# Editing a nanobody against an HPt domain-containing protein

The target is an HPt domain-containing protein from the Terrabacteria group.

Target sequence: MDREQQVKLNFLEEAEAYYDRMESALLGGRQGDGDASNLDEVLRAAHSIKGGAAMMGFTPLSRVAHRLEDFLKILRARHGLAPLATDLETLLLQGVDSLRRVNQQHRLGRVVEESWLEREVYPPLRH

Starting nanobody, numbered sequentially along its chain: QVQLVESGGGLVQAGGSLRLSCAASGSISSFFYMGWYRQAPGKQRELVATIISGGTIDYADSVKGRFTISRDNAKNTVYLQMNSLKPEDTAVYYCRHILKSGGKYTTYWGQGTQVTVSS

In silico complex, binder last:
Amino acid sequence: MDREQQVKLNFLEEAEAYYDRMESALLGGRQGDGDASNLDEVLRAAHSIKGGAAMMGFTPLSRVAHRLEDFLKILRARHGLAPLATDLETLLLQGVDSLRRVNQQHRLGRVVEESWLEREVYPPLRH
Amino acid sequence: QVQLVESGGGLVQAGGSLRLSCAASGSISSFFYMGWYRQAPGKQRELVATIISGGTIDYADSVKGRFTISRDNAKNTVYLQMNSLKPEDTAVYYCRHILKSGGKYTTYWGQGTQVTVSS
């Protein structure tokens, strides 16, 4: 396995930690009083995945992250630091799950087809 | 379709211990999240402890080192062991489960159990 391929695989493994942090932030409620909200943490993680996936050539993963990031920006503009309603929390959890599913396809070396994304991933995110 | 039943609350003196249980009944095909929250009078509900399906455990800073969350998958039960209790821990404690089935997440809450810590 050459160095470039190993860097790509390492990215996909490290991305799982981002997904874990996103889930924890979404489910933790208002715990801290620092300068970051739960939505800000999720947004930063989505942004990092979008950029890293694009750099590594994981275009399907980058596109899903981009759609999640866009949704999060809208929610932040409307909700600020307020706690999330349960239905919004559920939609965002589905978005993180979509990232994991695409990430797993890339880890398995599978080609991620646009038809698969439209059938299995995008419907929750189109909301 | 799923009901959560909390137990183990009550009155205890400061420094004492209690063990809360949350048993899930009904159809549970896959667990995603189990957690304990608490709400003191006049305050917002706050997270106490969580377990996510991957095994990650997290605690609120105010309870770290004193509280331990655990689960028994065979009984679909989550526990909260509360040691070194303080009057500030007085609250109604709620358990929460989130199930993931067919790509859909569903949240369930218990009715709550009162914990009162006297000084």
């Amino acid at each position: 396995m050459d160095r470039e391929q190993q860097v790509k695989l390492n990215f996909l493994e490290e991305a799982e930690a981002y997904y874990d942090r996103m889930e924890s932030a979404l489910l933790g409620g208002r715990q801290g009083d620092g300068d970051a909200s739960n939505l800000d943490e999720v947004l930063r993680a989505a942004h990092s995945i979008k950029g890293g996936a694009a750099m590594m050539g994981f275009t399907p993963l980058s596109r899903v992250a981009h759609r999640l990031e866009d949704f999060l920006k809208i929610l932040r503009a409307r909700h600020g630091l307020a706690p999330l309603a349960t239905d919004l929390e559920t939609l965002l959890l589905q978005g993180v799950d979509s990232l994991r599913r695409v990430n797993q396809q890339h880890r398995l070396g599978r080609v991620v087809e646009e038809s698969w994304l439209e059938r299995e991933v995008y419907p929750p995110l189109r909301h | 379709q799923v009901q959560l039943v909390e137990s183990g609350g009550g009155l205890v003196q400061a420094g004492g211990s209690l063990r809360l249980s949350c048993a899930a009944s009904g159809s549970i095909s896959s667990f995603f999240y189990m957690g304990w929250y608490r709400q003191a009078p006049g305050k917002q509900r706050e997270l106490v402890a969580t377990i996510i399906s991957g095994g990650t455990i997290d605690y609120a800073d105010s309870v770290k080192g004193r509280f331990t969350i655990s689960r028994d998958n065979a009984k679909n039960t989550v526990y909260l062991q509360m040691n070194s209790l303080k009057p500030e821990d007085t609250a109604v404690y709620y358990c929460r489960h989130i199930l993931k089935s067919g790509g859909k997440y569903t949240t369930y809450w218990g009715q709550g159990t009162q914990v009162t810590v006297s000084s």

All structures and changes in binding here are computed, and none has been confirmed by measurement.

Trial 1. Predicted binding after K104->Q is on par with that of the starting design, which remains the template (the best design so far). The binder's K104, in CDR3, only grazes target Q94. Its charge may therefore matter little, although the glutamine variant cannot be placed reliably enough to read its contacts.

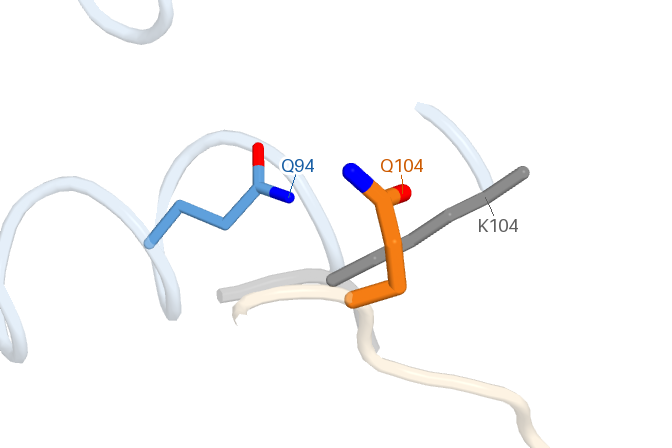
The K104->Q edit beside target Q94, with the old side chain in gray, the new one in orange and the target in blue. Throughout, dashed lines are the polar contacts of just the one model drawn; the description keeps to bonds found in a majority of the models.

Trial 2. Were the binder to take on T50->S/D58->N, the predicted result would be improved binding. Both positions are in CDR2. Neither threonine nor serine at 50 keeps steady contact with the target, while N58 brushes target G28, which D58 did not. Removing a negative charge may help, but such thin contacts do not explain the gain or tell the edits apart. Both enter the template.

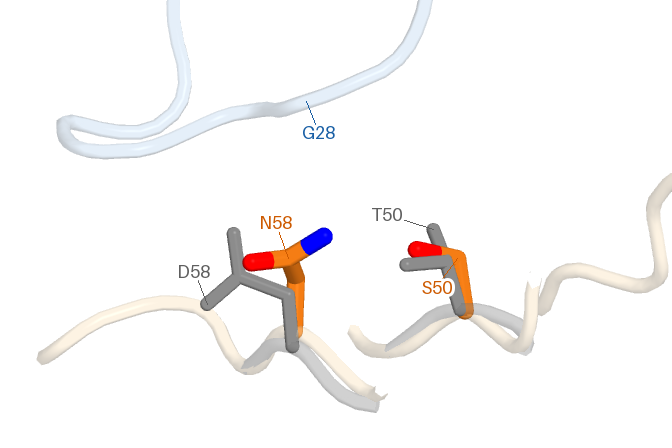
The T50->S/D58->N edits near target G28, with the old binder laid onto the new pose.

Trial 3. Computationally, the binder carrying R96->H compares very unfavorably with the template. R96, in the binder's CDR3, forms a salt bridge with target E89, and the variant has no dependable pose. Histidine is shorter and mostly uncharged at neutral pH, so it probably cannot replace that pairing. R96 stays.

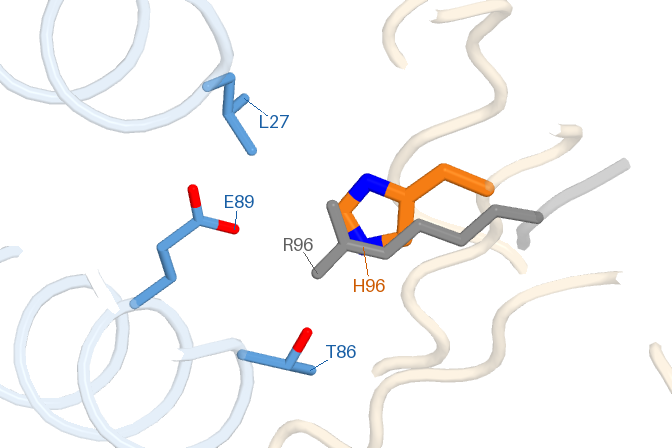
The R96->H edit with target L27, T86 and E89.

Trial 4. The predictions suggest that I98->F/Y105->N is highly unfavorable to binding, and the pair is dropped. In the template's CDR3, I98 rests against target L27, and Y105 lies across target L93, Q94 and D97. The variant's placement is uncertain. Phenylalanine could crowd the first site, and asparagine offers much less surface at the second, so either might be responsible.

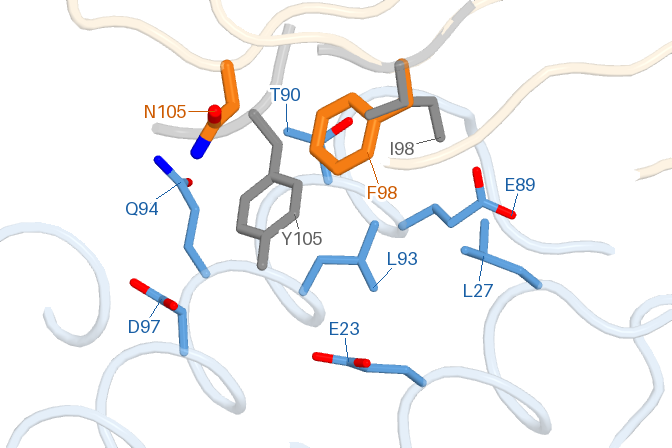
The I98->F/Y105->N edits near target L27, L93, Q94 and D97, with the variant laid onto the earlier pose.

Trial 5. Variant F32->L behaves as a severely compromised binder in the model. The binder's F32, in CDR1, packs against target E23, L27 and L93, whereas the leucine variant finds no convincing pose. Leucine is also hydrophobic, which suggests that this patch needs the size or flat shape of the ring as well. F32 is retained.

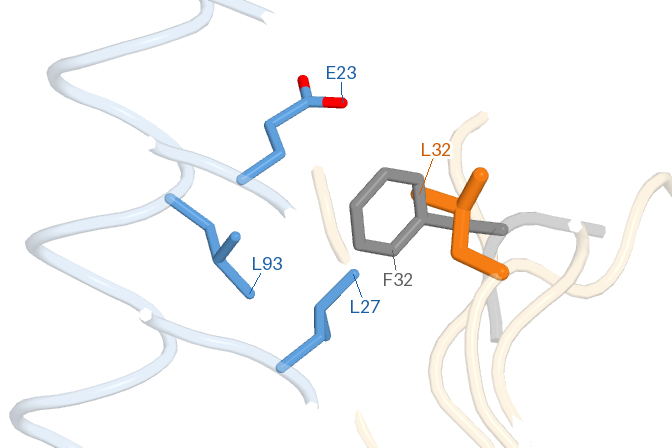
The F32->L edit with target E23, L27 and L93.

Trial 6. Following F32->L/Y33->D, the binder is expected to bind much more weakly, and the template is unchanged. These edits remove neighboring CDR1 rings that both touch target L27, and no reliable pose emerges. Aspartate is generally a poor partner for leucine, but F32->L is already very damaging alone, so we cannot tell what Y33->D adds.

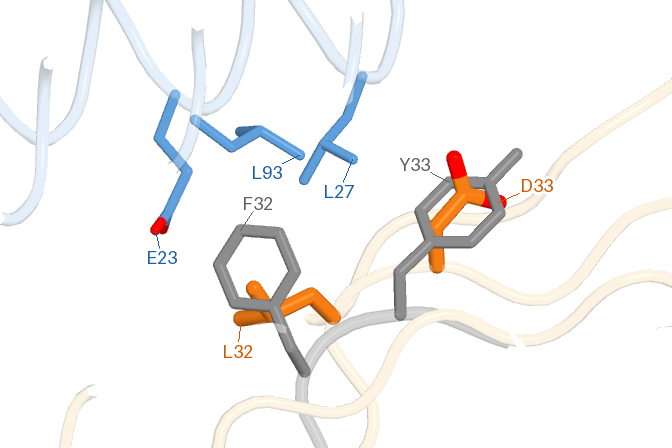
The F32->L/Y33->D edits with target E23, L27 and L93.

Trial 7. Predicted binding after I98->N is far worse than that of the template, which keeps I98. This CDR3 isoleucine makes a hydrophobic contact with target L27, and the variant cannot be positioned with confidence. Asparagine is fairly similar in size, so polarity is a likely problem: burying an amide against leucine costs hydrogen bonds to water without replacing them.

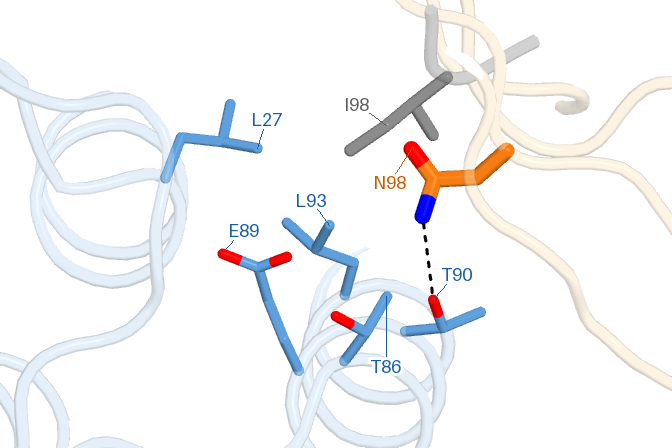
The I98->N edit with target L27, E89, T90 and L93.

Trial 8. Were the binder to take on Y59->Q, the model predicts a loss of binding, so Y59 stays. Neither side chain at this CDR2 position touches the target consistently, and the contacts do not explain the result. The tyrosine may instead support the nanobody's own structure.

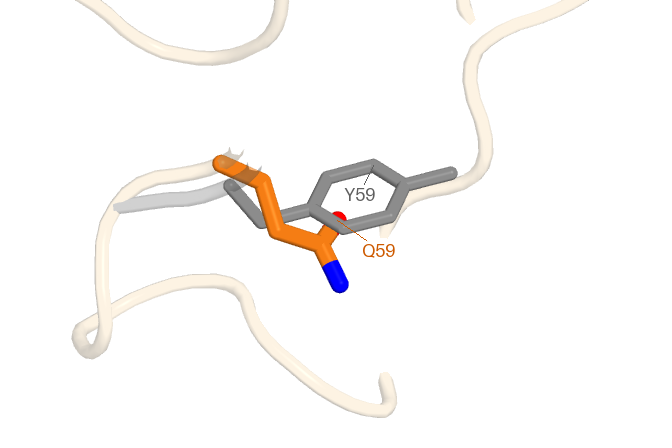
The Y59->Q edit, with the old binder laid onto the new pose and no target residue close enough to draw.

Trial 9. Computationally, the binder carrying Y33->R fares much worse than the template and is set aside. The binder's Y33 leans on target L27, while the arginine variant has no trustworthy pose. With F32 intact, the loss can now be assigned to position 33. A flexible, charged chain is presumably a poor substitute for an aromatic face against leucine.

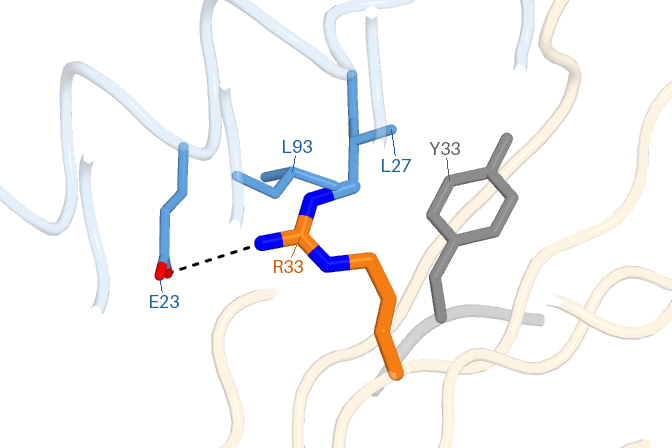
The Y33->R edit with target E23, L27 and L93.

Trial 10. In the predictions, G103->H/T107->D appears highly favorable to binding, and both CDR3 edits join the template. The binder's G103 only skimmed target Q94 and D97. H103 packs against target Q94, D97, S98 and R101, hydrogen-bonds to D97 and S98, and uses its backbone to bond to Q94. Meanwhile, D107 trades the threonine's packing on target T86 for glancing contact with T86 and T90, and the binder's Y105 gains contact with target T90. Histidine's polar ring looks well suited to this polar patch, but the paired edits leave its share of the gain unproven.

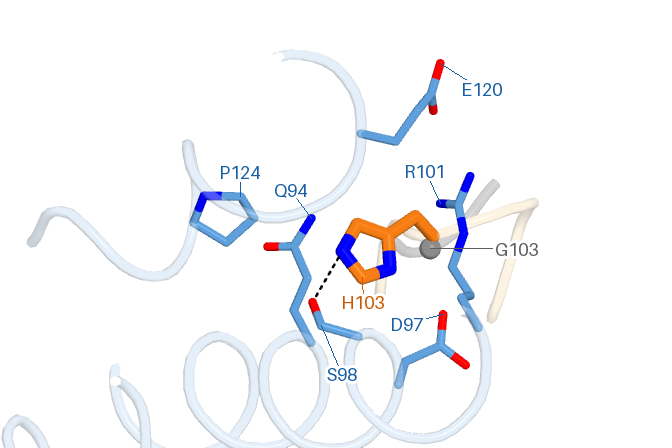
The G103->H edit with target Q94, D97, S98 and R101.

Trial 11. Variant Y105->W is modelled as a greatly compromised binder, and the template keeps Y105. The tyrosine now covers target T90, L93, Q94 and D97, and the tryptophan variant yields no clear pose. Aromatic character alone is evidently insufficient. The larger ring system may not fit, or the tyrosine hydroxyl may be missed.

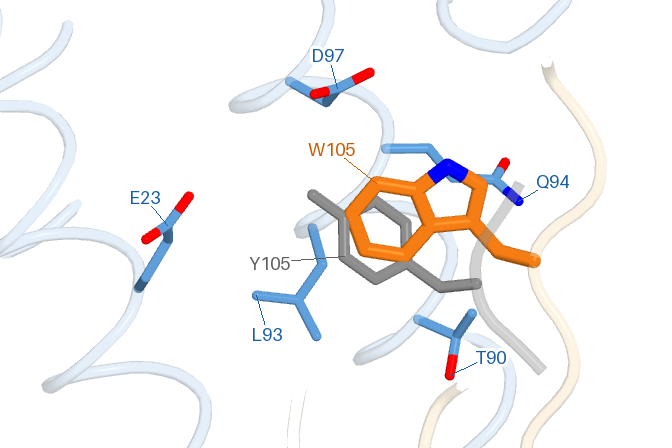
The Y105->W edit with target T90, L93, Q94 and D97.

Trial 12. Following H103->R, the binder is predicted to bind more weakly, so H103 remains. Like histidine, the arginine hydrogen-bonds to target Q94 and S98. It adds a salt bridge with target D97 and bonds to the target backbone at Q94 and E120. However, it packs less broadly and brings its positive charge close to target R101. Repulsion and lost packing plausibly outweigh the new bonds, so look at the neighboring charges before adding a salt bridge.

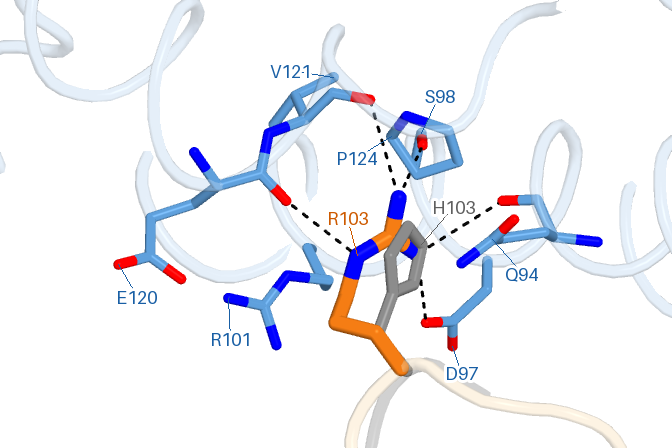
The H103->R edit with target Q94, D97, S98, R101 and E120.

Trial 13. Predicted binding after I98->Q/D107->E is far below that of the template, and neither edit is kept. The binder's I98 sits against target L27 and T90, while its D107 just reaches target T86 and T90. The variant's pose is unresolved. Another amide at 98 recalls trial 7, although the longer acid at 107 could also contribute.

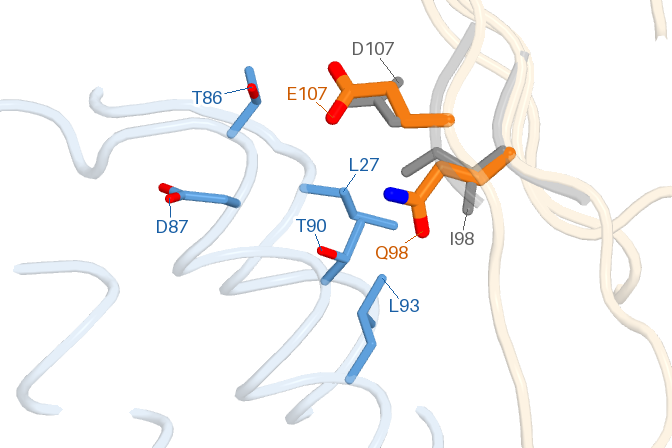
The I98->Q/D107->E edits near target L27, T86 and T90, with the variant laid onto the earlier pose.

Trial 14. Were the binder to take on R96->K/I98->Y, the expected result would be a large loss of binding, so the template stands. K96 preserves the salt bridge with target E89 but gives up arginine's packing on target T86. Y98 still touches target L27, adds packing on E89 and L93, and hydrogen-bonds to E89. Neither it nor the binder's Y105 now packs against target T90. These reasonable-looking contacts do not readily account for so large a drop, and either edit could be the cause.

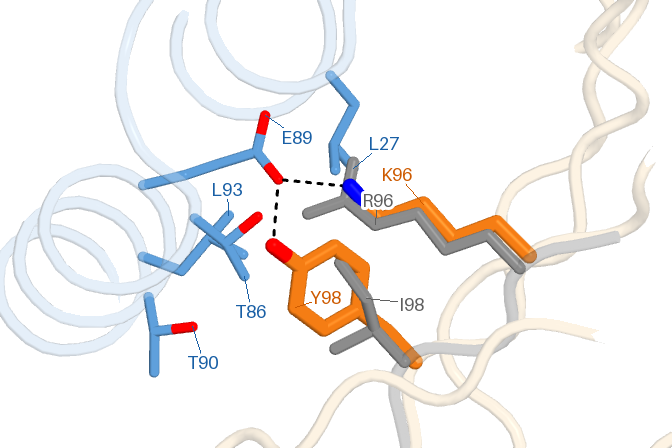
The R96->K/I98->Y edits with target L27, T86, E89, T90 and L93.

Trial 15. Computationally, the binder carrying I52->F compares favorably with the template and replaces it. In CDR2, I52 touched only target S24, whereas F52 spreads over target E23, S24 and L27. The binder's F32 loses contact with L27, but hydrogen bonds appear from its framework Y37 to the target L27 backbone, from its N58 to target S24, and from its H103 to the target Q94 backbone. The broader ring probably covers this helix better and lets the interface settle slightly differently.

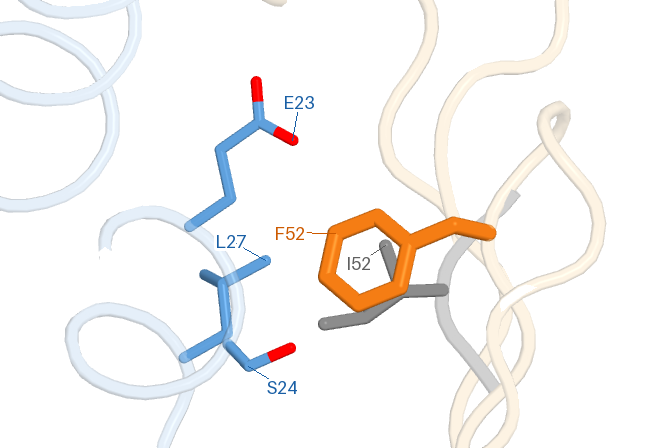
The I52->F edit with target E23, S24 and L27.

Trial 16. The model suggests that Y33->W is largely inconsequential for binding, and Y33 is kept. Tryptophan rests on target L27 just as tyrosine does. The binder's R96 and D107 gain packing and a hydrogen bond, respectively, with target T86, while the hydrogen bonds acquired in trial 15 disappear. These changes may offset each other. Alongside trial 9, this suggests that position 33 needs an aromatic face but has some room to spare.

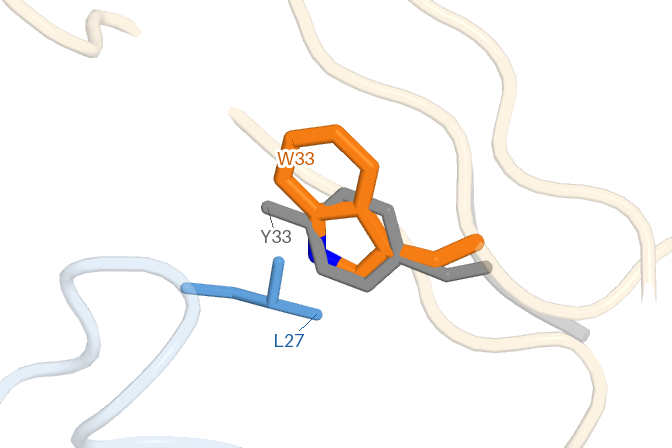
The Y33->W edit with target L27.

Trial 17. Variant R96->K behaves in the prediction as a badly compromised binder and is discarded. The binder adopts a different pose, in which K96 hydrogen-bonds to the backbone of target R30 and the salt bridge with target E89 is gone. Lysine kept that bridge in trial 14, yet that variant also fared poorly. Positive charge thus seems insufficient, and arginine's reach and broad guanidinium group may both matter.

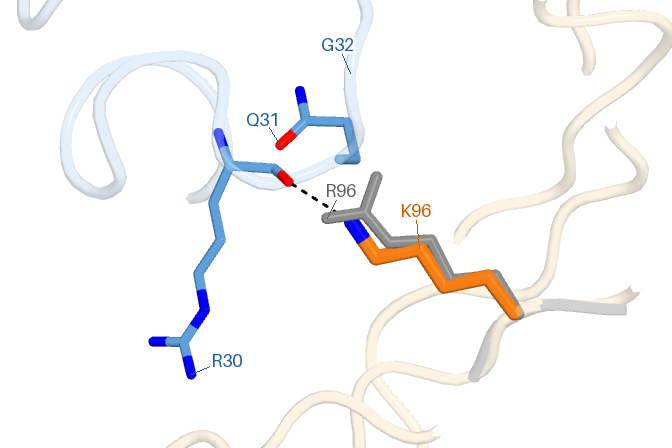
The R96->K edit near target R30, Q31 and G32, with the old binder laid onto the new pose.

Trial 18. Following T56->I/D107->T, the binder is predicted to bind about as strongly as before, so the template is unchanged. In CDR2, T56 grazed target S24, while I56 packs against target D20. Restoring T107 removes a negative charge near target E89 and shifts that position's packing from target T90 to T86. The binder's Y105 loses contact with target T90, and its W109 with target T86. The result hints that H103 supplied most of the gain in trial 10, though I56 could be masking a cost.

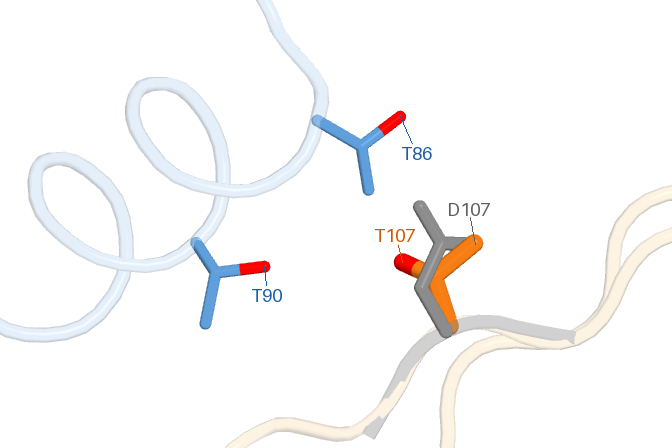
The D107->T edit with target T86 and T90.

The best design overall comes from trial 15 and carries T50->S/I52->F/D58->N/G103->H/T107->D. Its interface is modelled with confidence, and its predicted binding is far better than that of the starting nanobody.

Final sequence: QVQLVESGGGLVQAGGSLRLSCAASGSISSFFYMGWYRQAPGKQRELVASIFSGGTINYADSVKGRFTISRDNAKNTVYLQMNSLKPEDTAVYYCRHILKSGHKYTDYWGQGTQVTVSS

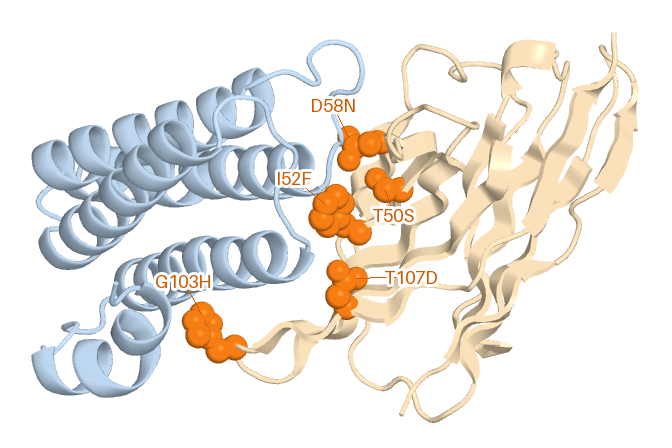
The final complex, with the target in pale blue, the binder in pale orange and side chains that differ from the start as orange spheres.

Against this target, the predictions favor hydrophobic cover for the helical surface around target E23, S24, L27 and L93. On the binder, that means phenylalanine at 32 and 52, tyrosine or tryptophan at 33, and isoleucine at 98. Binder Y105 extends the cover across target T90, L93, Q94 and D97.

On the polar side, they favor binder R96 paired with target E89, and binder H103 packed and hydrogen-bonded among target Q94, D97, S98 and R101. The binder's K100 also forms a salt bridge with target D97, and its framework residues Y37, Q44, L47 and W109 add contacts, but none of these was varied. Binder S50 and N58 are favored as a pair, while positions 56, 104 and 107 appear more tolerant.

The predictions argue against charged or amide side chains at binder positions 33 and 98, which face target L27, and against arginine at 103, next to target R101. They also discourage the seemingly conservative edits F32->L, R96->K and Y105->W, and favor keeping binder Y59 even though it has no steady contact with the target.